The target, the putative mRNA interferase YoeB from Bacteroidota: MIFQIKLSDEAEKDILSFRKSGNKSALKKIDIFIDELRINPYSGTGKPERLKHKNGNIWSRRIDSKNRLVYSVEENIVTVEIISAKGHYGDK

The starting binder, an antibody Fv: VH: EVKLVESGGGLVQPGGSLKLSCAASGISISDKGMSWVRQTPEKRLEWVAYISASEIVKYYPDTVKGRFTISRDNAKNSLYLQMSSLRSEDTAMYYCARLSSSKSHYGVPDVWGAGTTVTVSS VL: DIQMTQSPSSLSASLGGKVTITCKASQDIRNYLAWYQHKPGKGPRLLIQYASKLQPDIPSRFTGSGSGRDYSFSISNLEPEDIAIYYCLQSGYGYTFGGGTQLEIK

Predicted starting complex, target first:
């Protein structure tokens, strides 16, 4: 099953900020995550973790010590929406 | 004046390659999704490629996947389509399109160029 | 892949009249449907998005309706400048255009 990947406006801005600041490591991680999310949003690199305190089927992956990729999985429409890529969204 | 101007079309033999360019003026494309759309000789419109504002997401229909590559240069306010392994069915008028903003999903084309013609013929 | 069936492929109508064009999707597209007008030598023009939301600067004589799989587009008070090809576009699951409708004024 191949998931469609969509980006929120916040996620687009976060990723553009990584390009502007020259954060190639974060961009490379996100690129790998996008490829993995298309195939299986629940497993892969970056320690996928469900954010149980959030409403909906929301997950995170670790980009680096400061940043997480936060996304929702909508199985009924076979879509992953990337919500944000900057900051530490989950508060564990 | 808001404008998208396509260039790089022409006559090419089957199996050949061609690179289309789209220059934007009077608007910025750096925060918008962009697409290429083509109109066939039969007057059908076909979506050809999508690229997100951040470039991290690209999509192609199966008809062109593996043969076409969409790219952008936000600093030059420009969009590109690299076409290879061209076939006669790729003959069309190719349009550059800026997508509208959407809070949650893909937008729809809301600004279009006038197009550039690609003819694939032996 | 989503198929879009647009009907009719062509139609002819009188000035001041009304026409209706339909698009049927192969599955529910959740109102992610747009309507375009296309004239030779120009890029298409967005008229309506999200099934019924009229774009700024588009006259109210253009209307859209529908939901699920079934969508309609109408032009009332037809004018000579309405001669064009009209297309629907679904954007709920990738992008699929309808086959187009050539409108002529008799």
């Amino acid at each position: 099953m191949i998931f469609q990947i969509k980006l929120s406006d916040e996620a687009e801005k976060d990723i553009l900020s990584f390009r502007k600041s020259g954060n190639k490591s974060a961009l490379k991680k996100i690129d790998i995550f996008i490829d993995e999310l298309r195939i299986n949003p629940y497993s892969g690199t970056g320690k996928p973790e469900r954010l149980k305190h959030k409403n909906g089927n929301i997950w995170s992956r670790r980009i680096d010590s400061k940043n997480r990729l936060v996304y929702s999985v909508e199985e009924n429409i076979v879509t992953v929406e990337i919500i944000s890529a900057k900051g530490h969204y989950g508060d564990k | 004046e808001v404008k998208l101007v396509e260039s790089g079309g022409g006559l090419v033999q089957p199996g050949g390659s061609l690179k289309l360019s789209c220059a934007a003026s009077g608007i910025s494309i750096s925060d918008k999704g962009m697409s290429w759309v083509r109109q066939t000789p039969e007057k059908r419109l076909e979506w050809v490629a999508y690229i997100s504002a951040s470039e991290i997401v690209k999509y192609y229909p199966d008809t062109v996947k593996g043969r076409f590559t969409i790219s952008r240069d936000n600093a030059k306010n420009s969009l590109y389509l690299q076409m290879s392994s061209l076939r006669s069915e790729d003959t069309a008028m190719y349009y550059c399109a800026r997508l509208s903003s959407s809070k949650s999903h893909y937008g729809v084309p809301d600004v279009w160029g006038a197009g550039t013609t690609v003819t694939v013929s032996s | 892949d989503i198929q879009m069936t647009q009907s009719p492929s062509s139609l002819s109508a009188s000035l001041g009249g009304k026409v209706t064009i339909t698009c049927k999707a192969s599955q529910d597209i959740r109102n992610y449907l747009a309507w375009y007008q296309h004239k030779p030598g120009k890029g298409p023009r967005l008229l309506i998005q999200y099934a019924s939301k009229l774009q700024p600067d588009i006259p109210s004589r253009f209307t859209g309706s529908g939901s699920g799989r079934d969508y309609s587009f109408s032009i009332s008070n037809l004018e000579p400048e309405d001669i064009a090809i009209y297309y629907c576009l679904q954007s709920g699951y990738g992008y699929t255009f309808g086959g187009g409708t050539q409108l002529e004024i008799k």

Binder residues carry H: for the heavy chain or L: for the light chain, and residues without a prefix belong to the target. Numbering runs sequentially along each chain and follows no antibody scheme.

The site spanned a strand running from Q4 to L7, a helical surface that included E12, I15, L16, R19 and R38, and a loop around I77. In the starting design, CDR-H2 lay against the helical surface and the strand, H:Y106 of CDR-H3 met I5 and K6, and the light chain rested on I77. Every structure and outcome here is a prediction model's view of the interface, and none was measured in a laboratory.

The first candidate was H:S52G + H:S54P, in CDR-H2. H:S52 only grazed L7 and E12, while H:S54 hydrogen-bonded to E12, made backbone hydrogen bonds to E12 and R19, and lay against I15 and L16. The predicted outcome was a large loss of affinity relative to the start. The binder could no longer be placed reliably. Proline removes a backbone NH and glycine loosens a loop, so either might have disturbed the grip on E12.

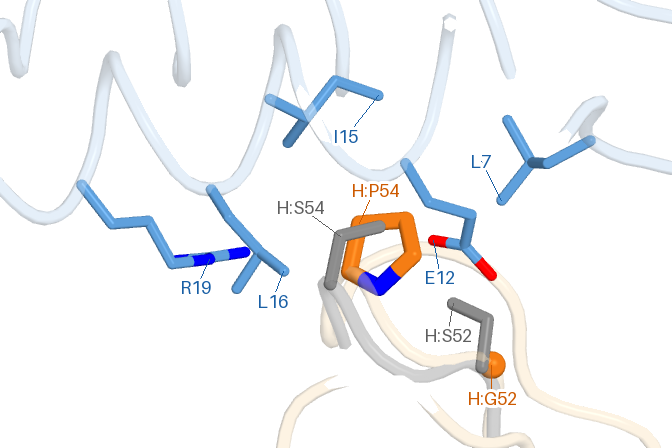
H:S52G + H:S54P laid onto the earlier pose, with old side chains gray, new ones orange, and target residues L7, E12, I15, L16 and R19 blue. In every panel, a dashed line is a polar contact in that particular model; some don't hold up in repeat predictions, and the text doesn't count them.

L:R30I replaced a CDR-L1 arginine that leaned on I77. There was reason to expect much weaker binding, and the start remained the running best. No dependable pose emerged. Although I77 is hydrophobic, this position may need more reach or polarity than isoleucine offers.

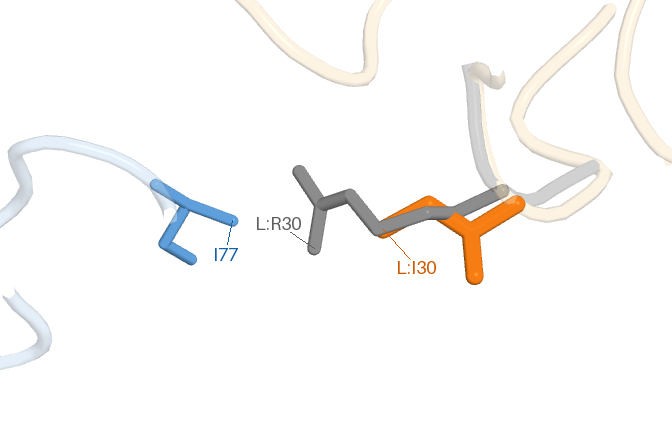
L:R30I laid onto the earlier pose beside I77.

H:Y59L changed a CDR-H2 tyrosine that lay against Q4 and R38 and hydrogen-bonded to R38 and the I5 backbone. The computed consequence for complex formation was a large loss. Leucine kept only a faint contact with R38, probably because linking strand and helix took both the ring and its hydroxyl.

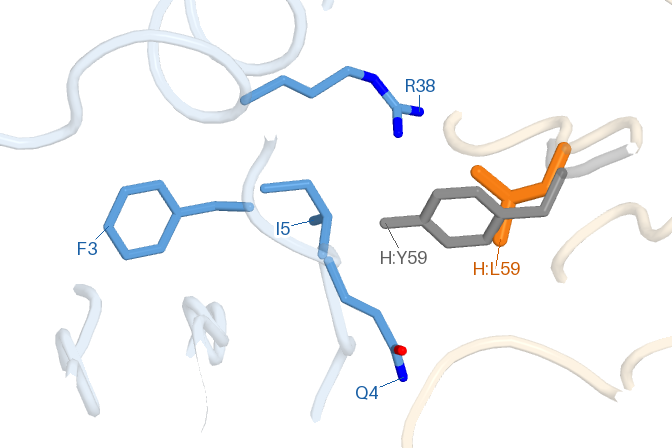
H:Y59L with F3, Q4, I5 and R38.

H:S52F + H:S54D + H:I56V altered the two serines near E12 and an isoleucine that touched L7, I15, I30 and D31. Per the model, this probably lowered affinity sharply. The pose became uncertain. Aspartate beside E12 could bring charge repulsion, phenylalanine could crowd the loop, and valine offers less packing surface, but their effects could not be separated.

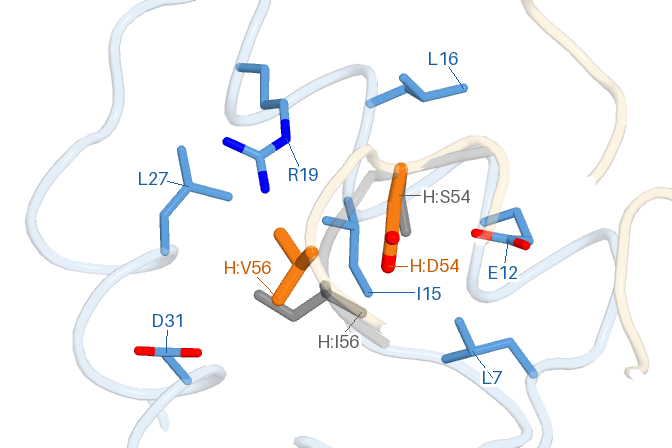
H:S54D + H:I56V laid onto the earlier pose near L7, E12, I15, R19 and D31.

H:H105W enlarged a CDR-H3 histidine that just brushed K6. The predicted outcome was a large loss of affinity, so the start still stood. The model found no convincing placement, perhaps because the double ring was too bulky for this part of the loop.

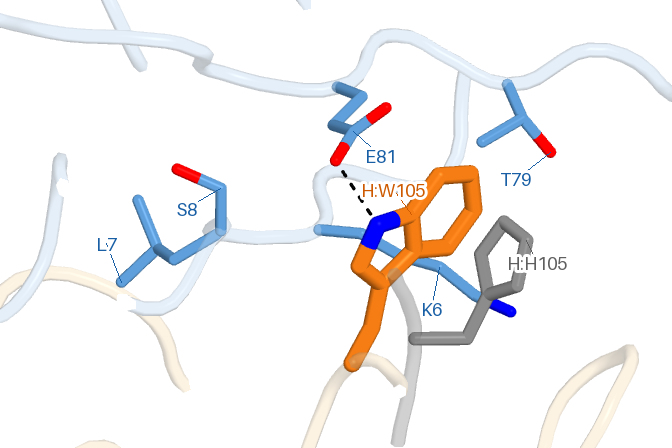
H:H105W with K6, L7, S8, T79 and E81.

H:L99R put a positive charge in CDR-H3, where leucine had made no lasting target contact. There was reason to expect stronger binding, and this candidate became the running best. The arginine formed a salt bridge with D9, which suggests that its length and charge recruited an acid that leucine could not use. The light chain adjusted too: the L:G92 backbone bonded to Q4, and L:Y93 left I77 for Q4 and the I2 backbone.

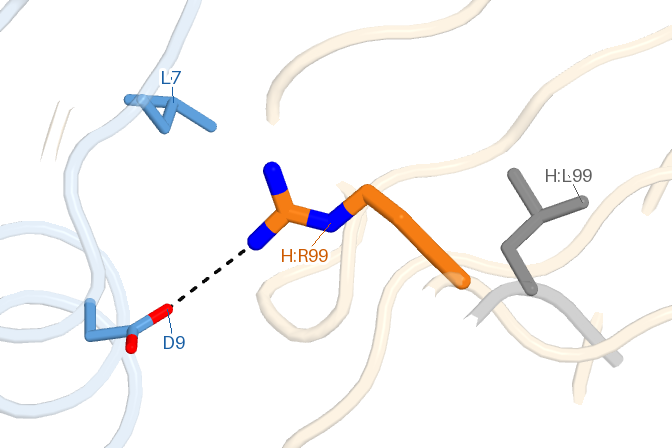
H:L99R with L7 and D9.

H:S54T + H:H105Y + L:G94N involved three loops. H:S54 held the helix from E12 to R19, H:H105 had no stable partner, and L:G94 in CDR-L3 bonded to Q4 through its backbone. The computed consequence for complex formation was a gain, and all three were carried forward with H:L99R.

Threonine kept the serine's hydrogen bonds and added packing against E12, asparagine added a side-chain bond to Q4, and tyrosine found no steady contact. Elsewhere, hydrogen bonds appeared from H:S102 to D9, L:Q27 to N76 and L:Y32 to E74, while H:I56 released L7 and I30 and L:G92 released Q4. Threonine and asparagine were both plausible contributors, though this candidate isolated neither.

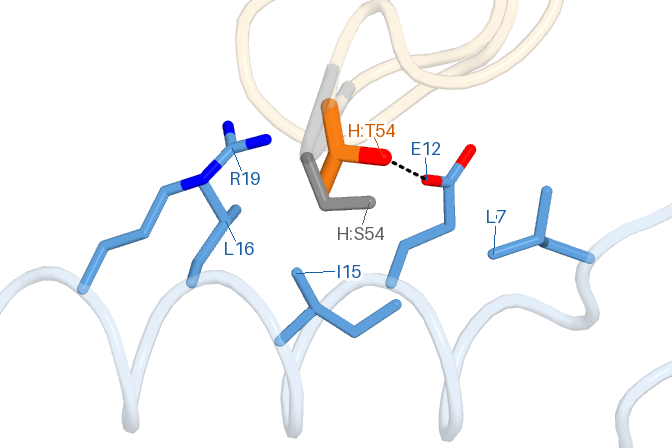
H:S54T with L7, E12, I15, L16 and R19.

H:A53R + L:D28F + L:G92F introduced three large side chains. H:A53 had touched E12 and bonded to it through the backbone, L:D28 had skimmed N76 and I77, and the L:G92 backbone had bonded to K6 and T79. Per the model, affinity probably fell far below that of the running best. No trustworthy pose remained, possibly through crowding where alanine or glycine had sat close to the target.

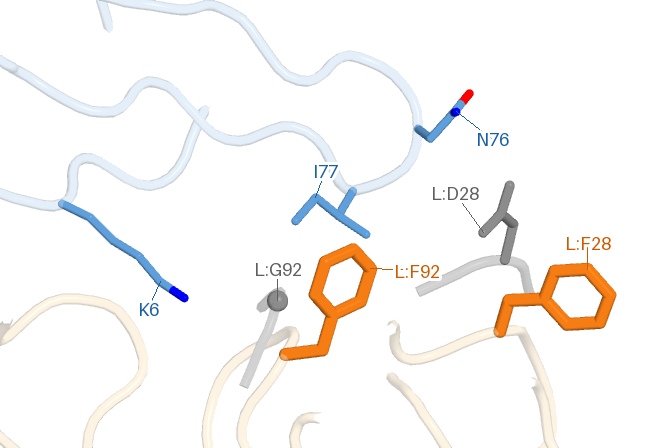
L:D28F + L:G92F with K6, N76 and I77.

H:D31P + L:R30Y + L:Y93N replaced a CDR-H1 aspartate with no regular partner, an arginine now resting on N76, and a tyrosine lying against Q4 and V78. The predicted outcome was essentially no change in affinity, and the set was not kept. Proline touched K13, the new tyrosine bonded to N76 and packed against N76 and I77, and asparagine kept Q4 while bonding to the backbones of I77 and V78. These contacts may simply have offset what the old side chains supplied.

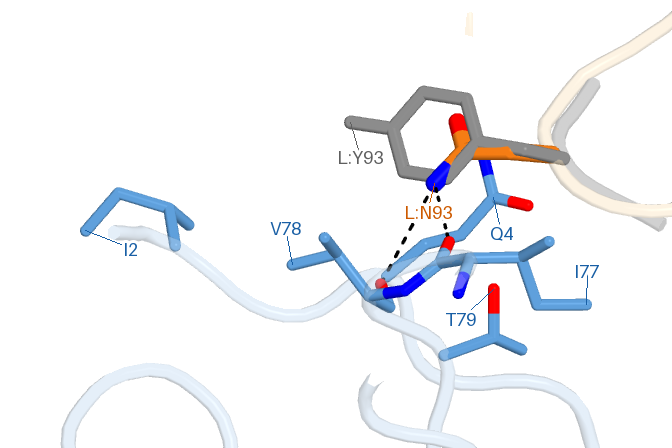
L:Y93N with I2, Q4, I77, V78 and T79.

H:T54S + H:Y59R changed the threonine on the E12 helix and the tyrosine linking Q4, I5 and R38. There was reason to expect weaker binding. Serine retained the local contacts, but arginine lost the bonds to I5 and R38 and placed its positive charge near R38, a likely source of repulsion. H:R99 and H:S102 also let go of D9, and renewed packing by H:I56 apparently did not compensate.

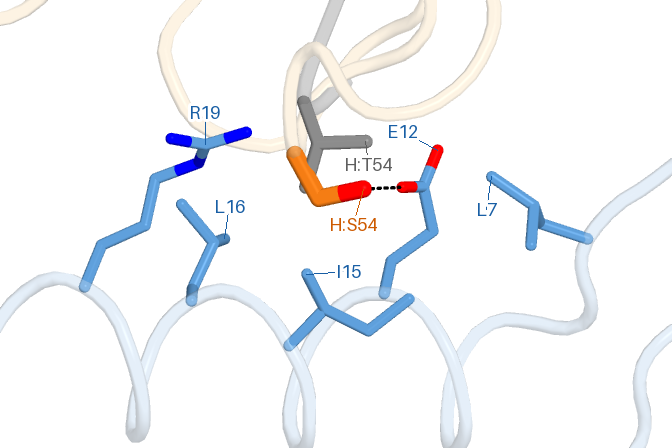
H:T54S with L7, E12, I15, L16 and R19.

L:G92I added a branched side chain where glycine's backbone bonded to K6 and T79. The computed consequence for complex formation was no real difference, so glycine stayed. Isoleucine and L:Y93 both packed against I77, but the glycine's bonds disappeared, along with others to R38, N76 and E74. This looked like an even trade of polar contacts for hydrophobic ones.

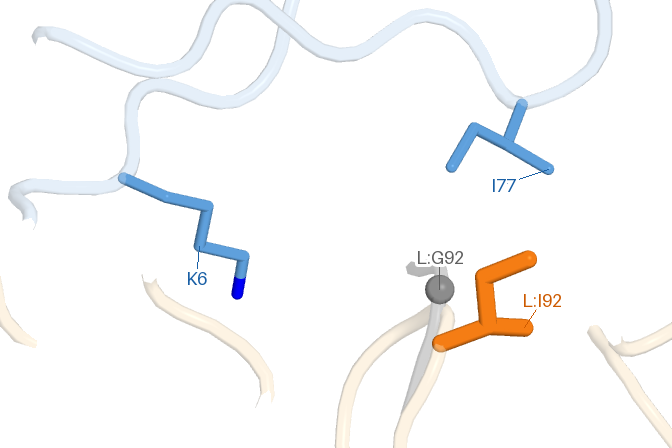
L:G92I with K6 and I77.

H:R99P replaced the arginine paired with D9. Per the model, this probably lowered affinity greatly. Proline made no persistent target contact, and H:Y59 lost its bond to R38. Like the original leucine, proline could not pair with the acid, and it may also have distorted CDR-H3.

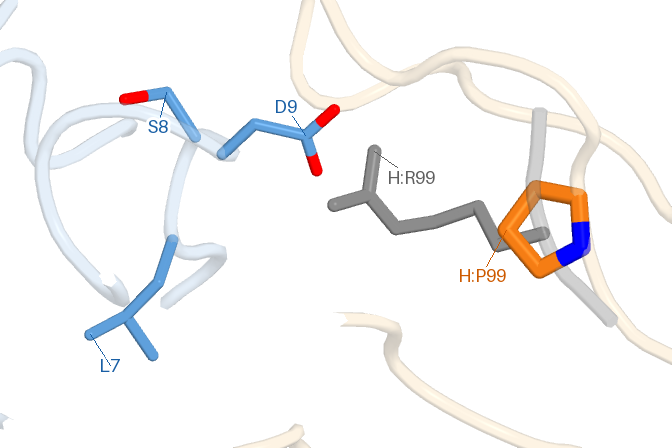
H:R99P with L7, S8 and D9.

H:T54M + H:Y59H exchanged two hydroxyl-bearing residues, hydrogen-bonded to E12 and R38 respectively. The predicted outcome was a large loss of affinity. Both replacements preserved the packing, and histidine still reached the I5 backbone, but the side-chain bonds to E12 and R38 were gone, as was the hold of L:Y32 on E74. Filling the space was apparently not enough at one or both positions.

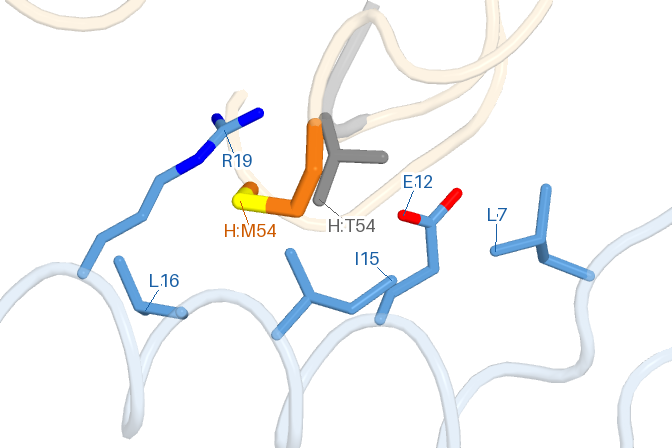
H:T54M with L7, E12, I15, L16 and R19.

H:I29L + L:Y32F combined a CDR-H1 position that had no consistent target contact with a CDR-L1 tyrosine that bonded to E74 and lay against E74 and I77. There was reason to expect stronger binding, and both substitutions entered the running best. Leucine likewise had no partner, while phenylalanine kept the packing without the hydrogen bond, and L:G92 lost its bond to K6. These contacts did not explain the gain, though they suggested that the hydroxyl was dispensable.

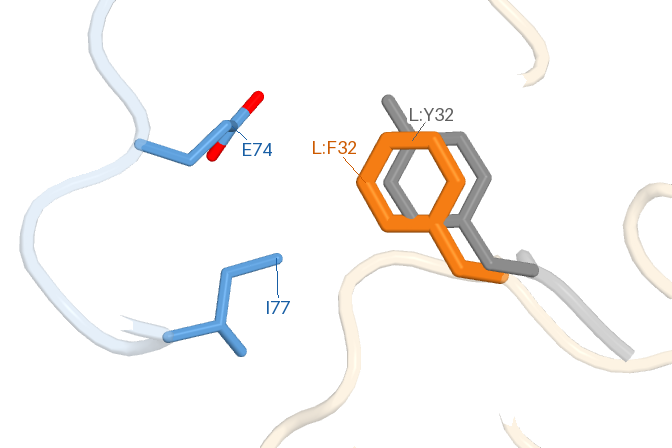
L:Y32F with E74 and I77.

H:S52R + L:R30I changed the serine at the edge of L7 and E12 and an arginine that by now formed a salt bridge with E74 while touching N76. The computed consequence for complex formation was a large loss. The binder had no well-defined placement. Isoleucine cannot pair with E74 and had already been damaging alone, so the part played by H:S52R remained unclear.

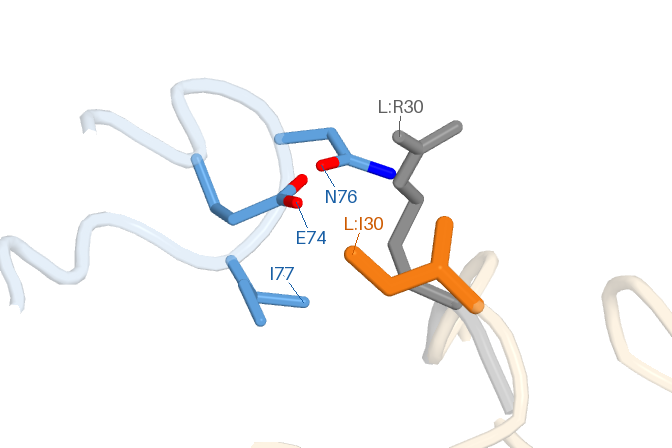
L:R30I laid onto the earlier pose near E74, N76 and I77.

H:T54S + H:R99K + L:Y93L altered the threonine on the helix, the arginine that now held both D9 and the L7 backbone, and the tyrosine against Q4 and V78. Per the model, this probably reduced affinity steeply. Serine lost packing against E12, leucine lost V78, and lysine scarcely reached L7 or D9. H:K32 also lost a salt bridge with D9. Lysine may lack the reach and hydrogen-bonding geometry of arginine, although any of the three could have contributed.

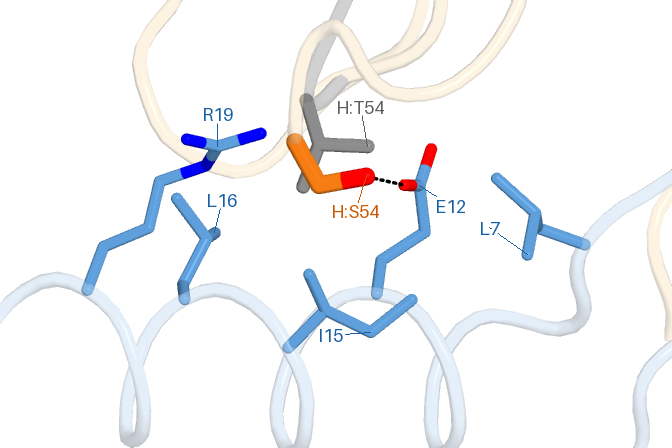
H:T54S beside L7, E12, I15, L16 and R19.

H:T54S alone removed a methyl group from the residue contacting E12, I15, L16 and R19. The predicted outcome was a large loss of affinity. Serine kept the hydrogen bonds but no longer packed against E12. Farther away, H:R99 lost L7, H:S102 lost the D9 backbone and L:F32 lost E74, while new contacts formed with I34 and I2. The methyl may therefore help to seat the whole binder. Its value probably depends on context, since H:T54S + H:Y59R had cost less in an earlier design.

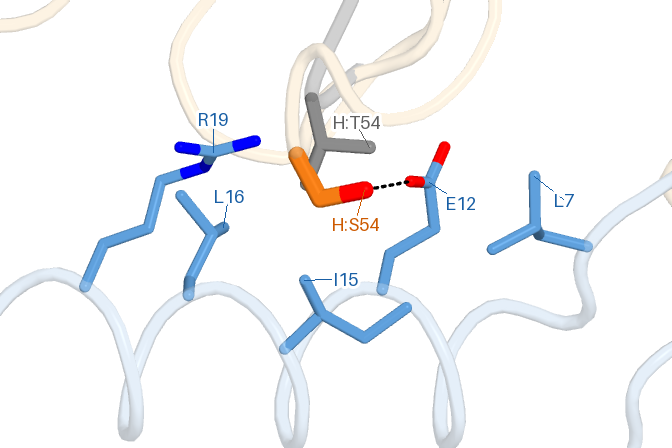
H:T54S among L7, E12, I15, L16 and R19.

H:S52H + L:F32H replaced the serine bordering L7 and E12 and the phenylalanine against E74 and I77. There was reason to expect much weaker binding, and the running best was unchanged. The model could not settle on a pose. Histidine may have been too large at H:52 or too polar in its ring at L:32.

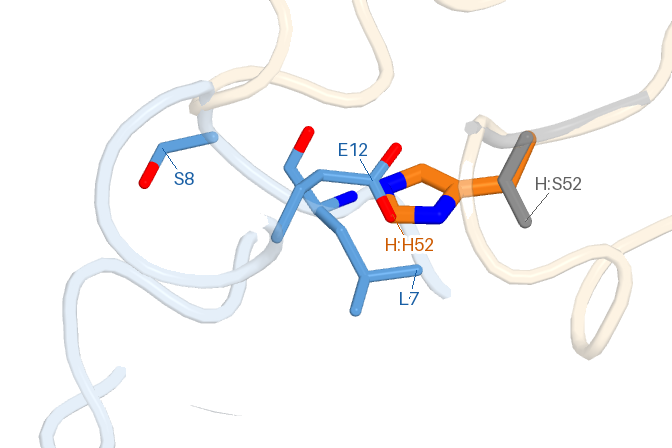
H:S52H laid onto the earlier pose near L7, S8 and E12.

The best design overall carried H:I29L + H:S54T + H:L99R + H:H105Y + L:Y32F + L:G94N. It was predicted to bind far better than the start, and its interface was modelled with confidence.

Its sequence: VH: EVKLVESGGGLVQPGGSLKLSCAASGISLSDKGMSWVRQTPEKRLEWVAYISATEIVKYYPDTVKGRFTISRDNAKNSLYLQMSSLRSEDTAMYYCARRSSSKSYYGVPDVWGAGTTVTVSS VL: DIQMTQSPSSLSASLGGKVTITCKASQDIRNFLAWYQHKPGKGPRLLIQYASKLQPDIPSRFTGSGSGRDYSFSISNLEPEDIAIYYCLQSGYNYTFGGGTQLEIK

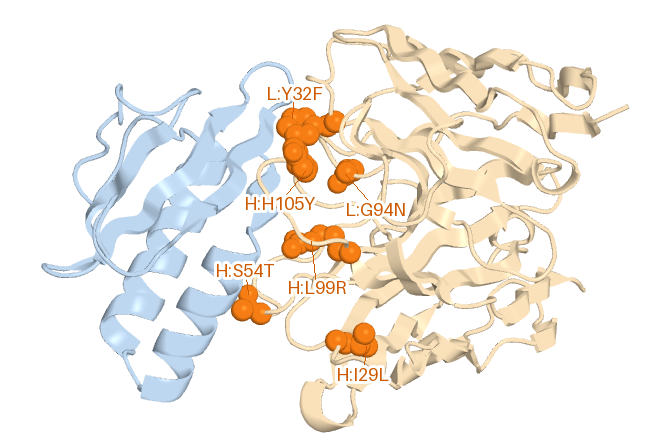
The whole final complex, with the target pale blue, the binder pale orange, and side chains that differ from the start as orange spheres.

On the helical surface, the predictions favored threonine at H:54, whose small side chain both bonded to E12 and packed against E12, I15 and L16. Beside it, the hydrophobic H:I56 and H:V57 covered L7, and tyrosine at H:59 joined Q4 and I5 to R38. At the acidic D9, they favored arginine at H:99, supported by H:K32 and H:S102. Single substitutions backed the choices at H:54, H:59 and H:99.

On the light-chain side, they favored a long side chain with a polar end at L:30, where arginine paired with E74 and tyrosine was tolerated in combination. The best design also set phenylalanine at L:32 against E74 and I77, and asparagine at L:94 against Q4, though neither was tested alone.

The predictions argued against aliphatic replacements at H:59 or L:30, serine at H:54, proline at H:99, tryptophan at H:105, and probably a positive charge beside R38. Every candidate that replaced serine at H:52 also lost its pose, always alongside other substitutions, so keeping that serine is the cautious choice.